# Reading a minibinder's interface with an AraC family regulator

The starting design is a 66-residue, three-helix minibinder that rests mainly its first two helices against the target, an AraC family transcriptional regulator from Bacillota.

Target: MDKFLFINVMITFIETRIKRKIDYDELVYETGFSLPYIRELFQCQMNKSLYRYILERKIANAAFECRYTDRSLLSIGMSYGFNNADAFTRAFKRIVGTTPSELRKMDITIRRTKLCAGVYGIELFILNDKTMKGKGKNEE

Starting design: MRSFLISLAMFIQEIRERIERLPDPEKRERAFRALDEFIRLFSDGDPARWPRHFEEVKEKFERLLQ

Binder helix 1 lies along target N8, V9, T12 and F13. Helix 2 runs from target R111 and R112 toward E15, T16 and K19, and helix 3 touches target R17. All structures and changes in binding here are computed, not measured.

## I12Q

Problem: Binder I12, in helix 1, grazes target T12 and L115. Say whether I12Q hurts or helps predicted binding.

Solution: It hurts badly, and the mutant has no reliable pose. A polar amide probably suits this partly hydrophobic spot poorly. The start remains the working design.

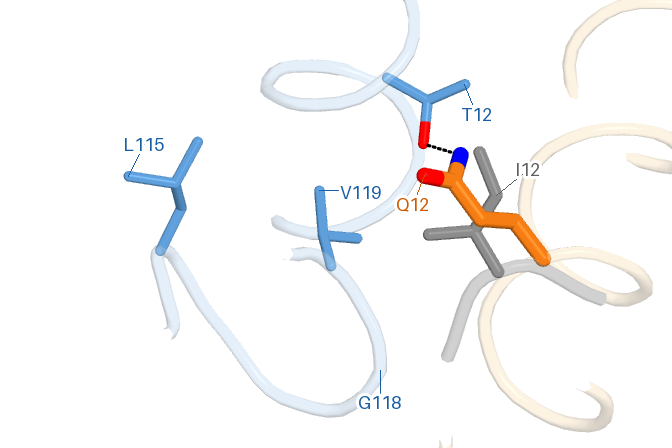
I12Q near target T12 and L115, with the old side chain gray, the new orange and target residues blue. Here and below, any dashes link polar atoms that lie close in one sampled model; some don't hold up in repeat predictions, and the text doesn't count them.

## I6K, I12S and D44H

Problem: Binder I6 brushes target M1, V9 and E30, I12 grazes target T12 and L115, and D44 salt-bridges target K19. Gain, loss or no change from I6K, I12S and D44H?

Solution: A large predicted loss, with no dependable placement. Removing hydrophobic side chains and removing the bridging acid could both contribute.

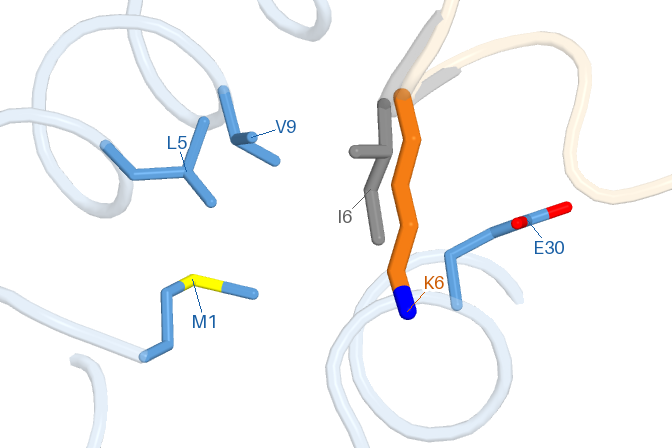
I6K, overlaid on the earlier pose, near target M1, V9 and E30.

## I39L and F42W

Problem: In helix 2, binder I39 rests against target E15, while F42 meets target T16 and makes a backbone hydrogen bond to R20. Do I39L and F42W weaken binding?

Solution: Yes, they are predicted to. Binder L39 has no steady contact, and W42 keeps target T16 but loses the hydrogen bond. Both remain hydrophobic, so shape probably matters.

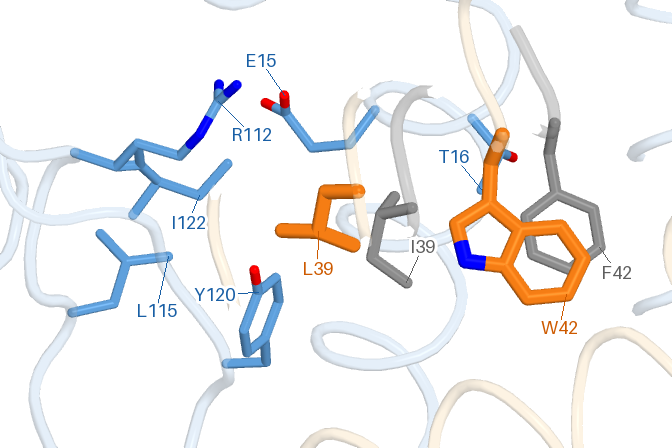
I39L and F42W near target E15 and T16.

## I6M, E20L and D44H

Problem: Binder I6 skims target M1, V9 and E30, E20 has no steady partner, and D44 pairs with target K19. Do I6M, E20L and D44H strengthen binding?

Solution: No, predicted binding gets much weaker, and the pose is uncertain. Both D44H mutants fare badly, which suggests the salt bridge matters, but both also alter binder I6.

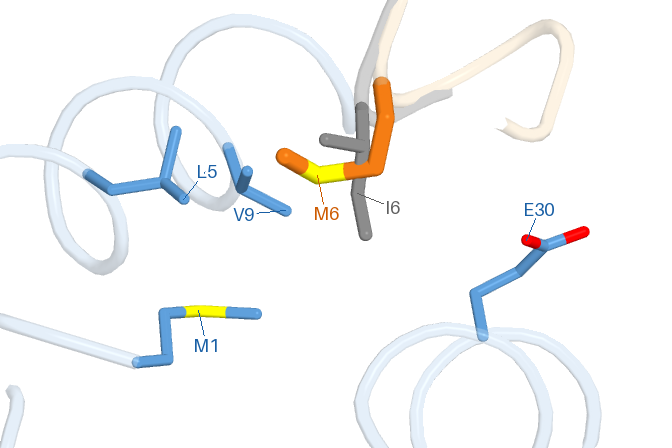
I6M, overlaid on the earlier pose, near target M1, V9 and E30.

## S3Q, L8M and E20P

Problem: Binder S3, in the opening loop, hydrogen-bonds to target E30, L8 leans on target T12, and binder E20 is free. Would S3Q, L8M and E20P make a stronger or weaker candidate?

Solution: Much weaker, by prediction. No trustworthy pose emerges. Proline may disrupt helix 1, though its effect is not isolated.

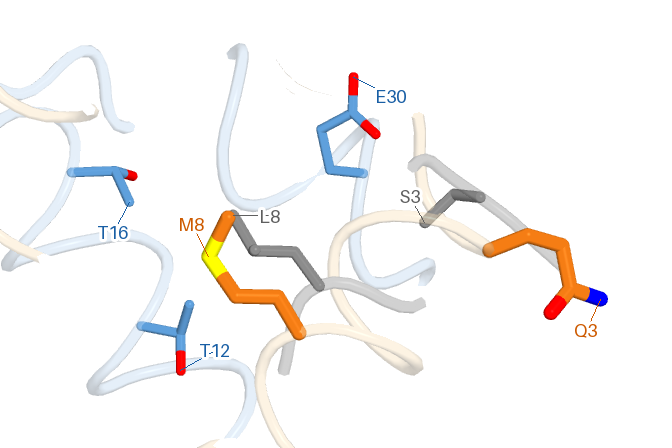
L8M and S3Q near target T12, T16 and E30.

## Q13M and R33E

Problem: Binder Q13, in helix 1, touches target F4 and hydrogen-bonds to N8; binder R33 grazes target R111. Say whether Q13M with R33E hurts or helps.

Solution: The pair helps predicted binding and enters the working design. Binder M13 contacts target F4, L5 and N8, while binder E33 still only grazes target R111. Binder P47 gains target R20, and S43 loses its backbone bond with target T16. Added hydrophobic packing, reduced charge repulsion or both may be responsible.

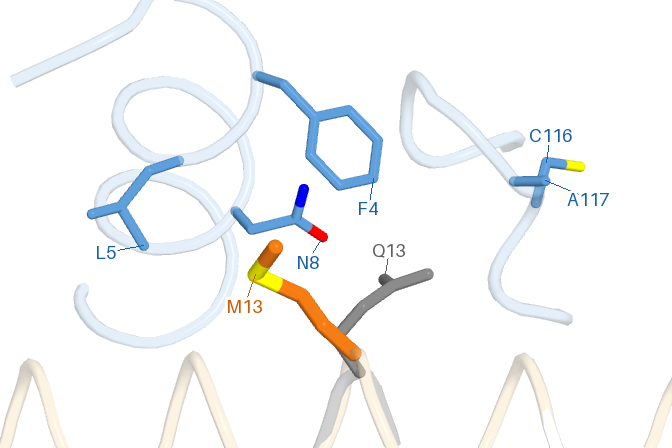
Q13M near target F4, L5 and N8.

## L8Y, R16Y and S43Y

Problem: Binder L8 meets target T12; binder R16 lies against target L115 and C116, bonding to the former's backbone; binder S43 skims the surface around target K19. Gain, loss or no change from three tyrosines?

Solution: A large computed loss, without a reliable pose. One or more rings may crowd the interface.

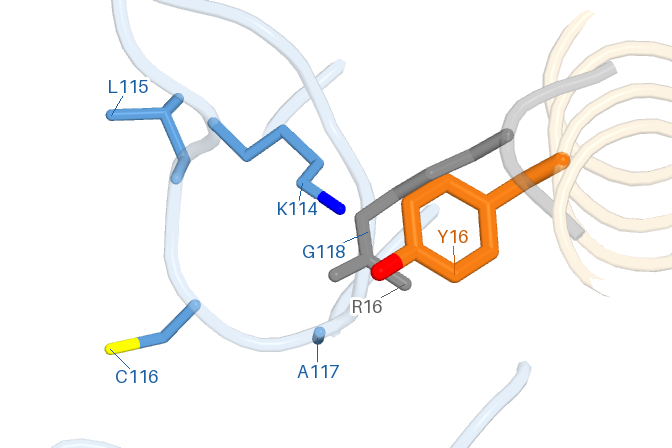
R16Y near target L115 and C116.

## A9G and E20I

Problem: In helix 1, binder A9 nestles against target V9 and T12, while binder E20 has no lasting contact. Do A9G and E20I weaken binding?

Solution: Yes, sharply, in the prediction. Binder G9 only brushes the target, I20 stays free, and contacts shift elsewhere, including loss of binder E29's bridge to target R111. Glycine plausibly removes a snug methyl group and loosens the helix, though E20I may contribute.

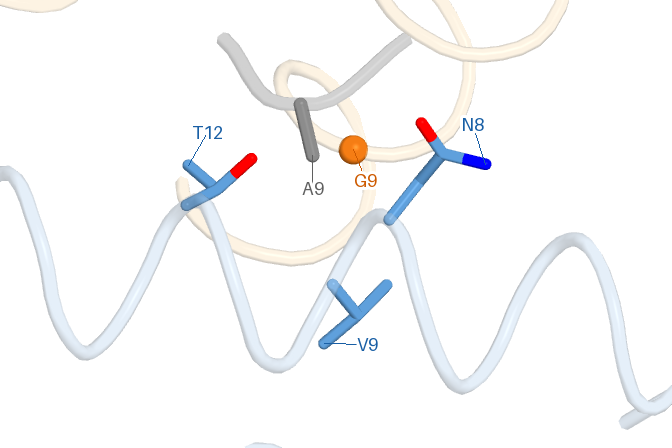
A9G near target N8, V9 and T12.

## P47K

Problem: Binder P47, in helix 3, rests on target R20. Does P47K strengthen binding?

Solution: No, predicted binding stays about the same, and the mutation is not kept. The lysine bridges to target E26 but approaches target R17, so attraction and repulsion may cancel.

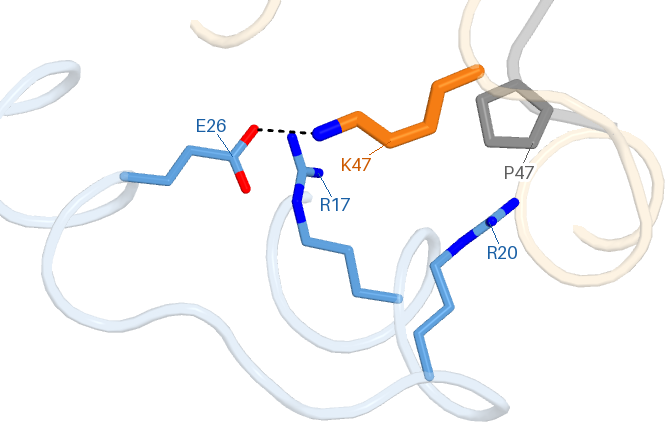
P47K near target R17, R20 and E26.

## E20A and P47K

Problem: Binder E20 lacks a steady partner, and P47 touches target R20. Would E20A with P47K make a stronger or weaker candidate?

Solution: Neither; it is predicted to be about equivalent, and the working design stands. Binder K47 again sits by target E26 and R17, while binder A20 stays free. That glutamate seems dispensable.

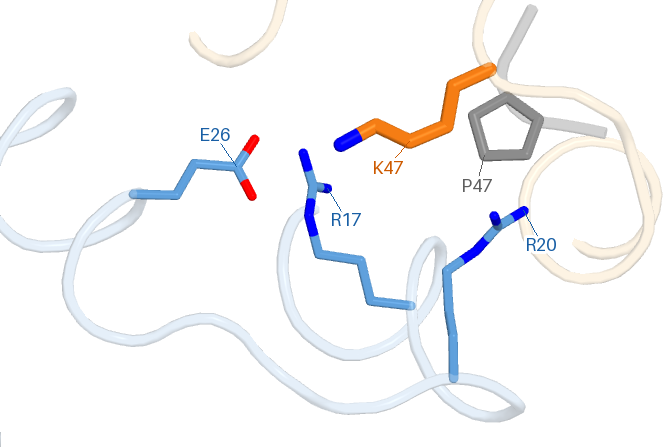
P47K beside target R17, R20 and E26.

## A9P and D36A

Problem: Binder A9 fits against target V9 and T12; binder D36 grazes target R112 and T113. Say whether A9P with D36A hurts or helps.

Solution: It greatly hurts predicted binding, leaving the placement uncertain. Proline lacks a backbone amide hydrogen and may distort helix 1 just where it meets the target.

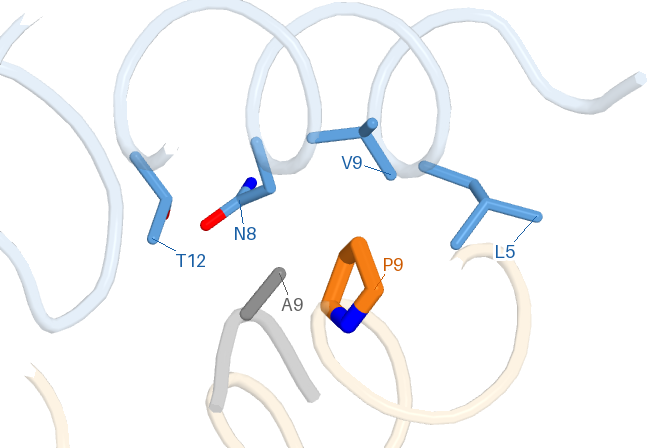
A9P near target V9 and T12.

## L5K and E29R

Problem: Binder L5 sits among target V9, T12, F13 and E30; binder E29 salt-bridges target R111. Gain, loss or no change from L5K and E29R?

Solution: A large predicted loss, with no credible pose. Charge in a mostly hydrophobic patch and arginine facing arginine are both plausible causes.

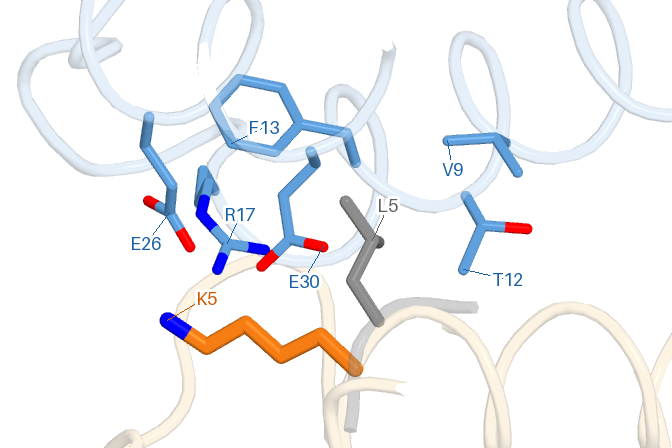
L5K, overlaid on the earlier pose, near target V9, T12 and F13.

## L5P and I39E

Problem: Binder L5 occupies that same patch, and I39 contacts target E15 and L115. Do L5P and I39E weaken binding?

Solution: Yes, modelled binding falls steeply, and no pose is dependable. Proline probably sacrifices leucine's packing, while glutamate may repel target E15.

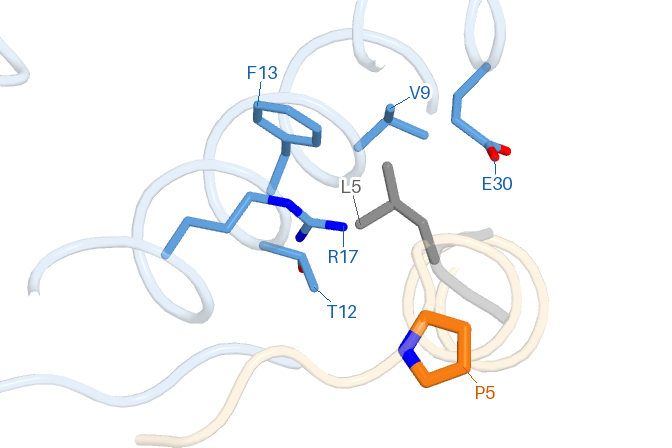
L5P near target V9, T12 and F13.

## L35I, D36F and F42Y

Problem: Along helix 2, binder L35 meets target L115, D36 skims target R112 and T113, and F42 meets target T16. Do L35I, D36F and F42Y strengthen binding?

Solution: No, predicted binding gets weaker. Binder I35 and Y42 keep those partners, Y42 adds a backbone bond to target R20, and F36 settles against target R112 as binder R40 loses that packing. These contacts do not clearly explain the decline.

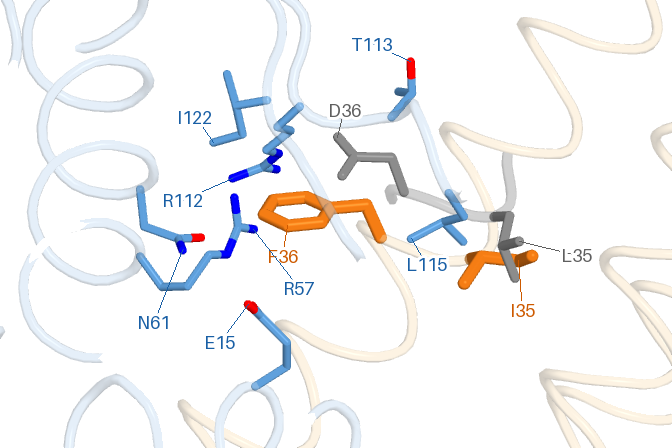
D36F and L35I near target R112, T113 and L115.

## G45T

Problem: Binder G45, in the loop after helix 2, hydrogen-bonds through its backbone to target R20. Would the G45T mutant be a stronger or weaker candidate?

Solution: Stronger, the prediction suggests, and G45T joins the working design. The bond persists, binder S43 regains its backbone bond with target T16, and binder M13 loses target L5. Threonine may restrict the loop to a useful shape.

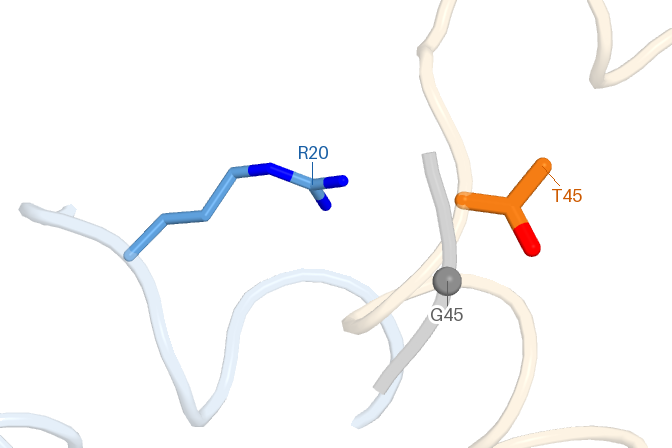
G45T near target R20.

## F32E and D36A

Problem: In helix 2, binder F32 lies against target K114, and D36 now salt-bridges target R112. Say whether F32E with D36A hurts or helps.

Solution: It hurts predicted binding. Binder E32 only grazes target T113 and K114, and A36 merely skims target R112 and T113. Losing ring packing and the bridge together may be the cost.

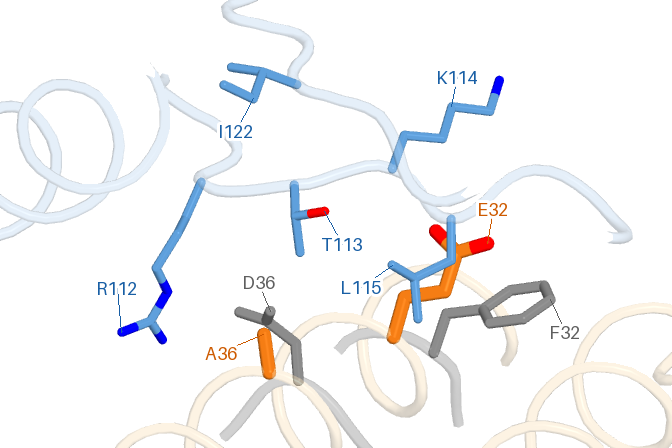
D36A and F32E near target R112, T113 and K114.

## D36A and E37G

Problem: Binder D36 pairs with target R112, while binder E37 has no steady contact. Gain, loss or no change from D36A and E37G?

Solution: A predicted loss. Binder A36 rests on target R112 without a bridge, G37 brushes that arginine, and F42 loses its backbone bond to target R20. Glycine may destabilize helix 2.

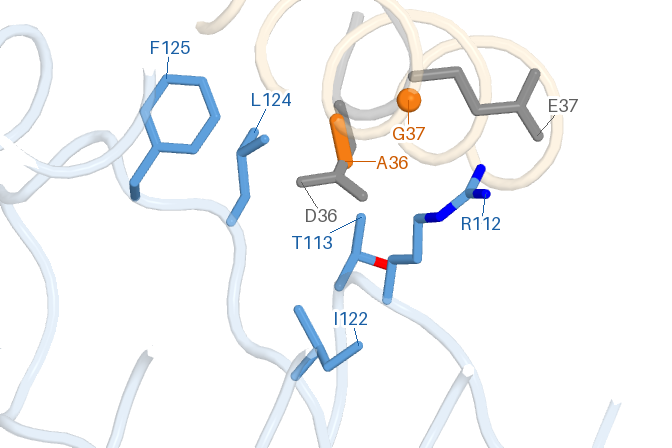
D36A and E37G near target R112 and T113.

## E33Y and S43Y

Problem: Binder E33 has no steady partner, while S43 makes backbone hydrogen bonds with target T16 and R20. Do E33Y and S43Y weaken binding?

Solution: Yes, the predicted drop is large. Binder Y33 stays free, while Y43 reaches target I18, K19 and N61 but loses the bond with target T16. Despite its new contacts, the ring may prevent a close backbone approach.

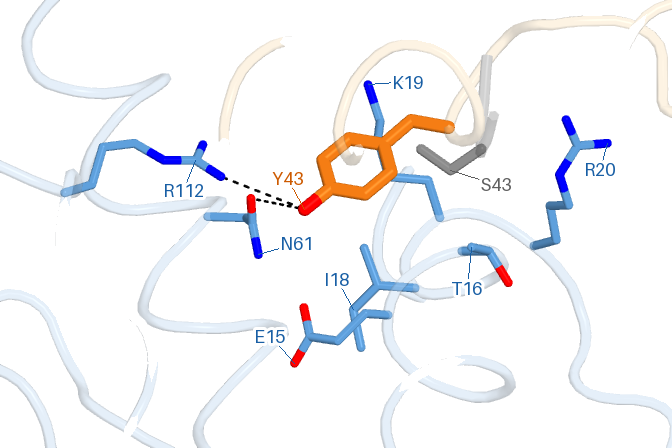
S43Y near target T16, I18, K19 and N61.

## D36A, R40V and V57M

Problem: Binder D36 bridges to target R112. Binder R40 hydrogen-bonds to target N61 but lies near target R57 and R112, and binder V57, in helix 3, has no steady contact. Do D36A, R40V and V57M strengthen binding?

Solution: Yes, they strengthen predicted binding, and all are kept. Binder A36 meets target T113, V40 makes only light contacts, M57 stays free, and E33 gains target R111. Removing binder R40 may relieve repulsion and make the acid at 36 unnecessary. No mutation is isolated, and D36A also appears in losing mutants.

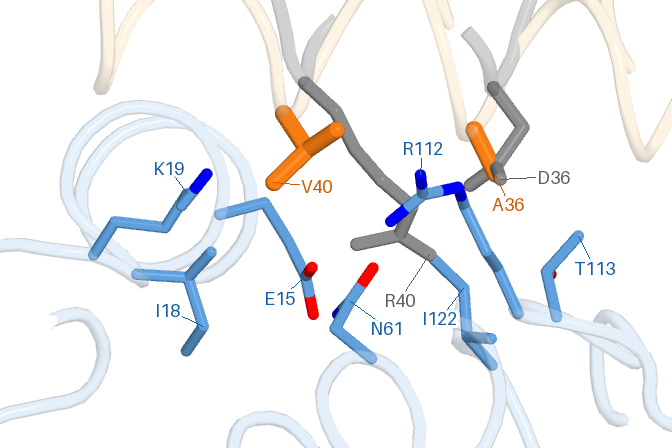
R40V and D36A near target N61, R112 and T113.

## The final design

The best design carries Q13M, R33E, D36A, R40V, G45T and V57M. It is predicted to bind far better than the start, with a confidently modelled interface.

Final design: MRSFLISLAMFIMEIRERIERLPDPEKRERAFEALAEFIVLFSDTDPARWPRHFEEMKEKFERLLQ

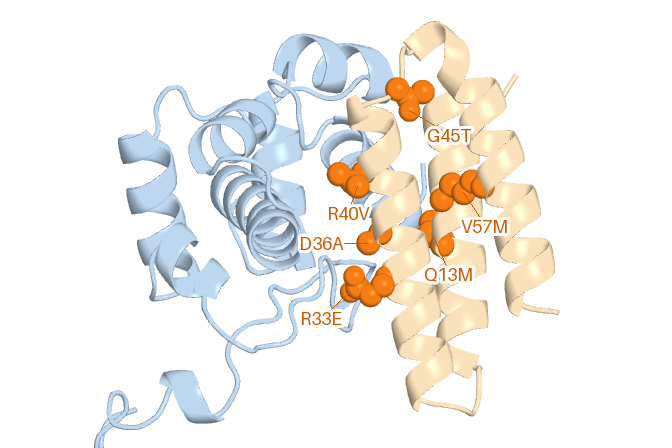
The final complex, with the target pale blue, the binder pale orange and side chains that differ from the start as orange spheres.

## What this target wants

The predictions favor a hydrophobic face on binder helix 1: leucine at 5 and a small alanine at 9 against target V9 and T12, isoleucine at 12 by target Y120, and methionine at 13 by target L5 and N8. Of these binder positions, only 12 is tested alone.

On helix 2, they favor keeping binder F32, I39 and F42 for packing, with acids at 29 and 33 facing target R111 and at 44 facing target K19. Near target R112, small neutral residues at binder 36 and 40 do well together. Serine at 43 and threonine at 45 suit the backbone bonding to target T16 and R20.

They disfavor polar replacements on the hydrophobic face, proline or glycine within the two main helices, a bulky ring at binder 43, and positive charge facing target R111 and R112. Most of these lessons are inferred from combined mutations.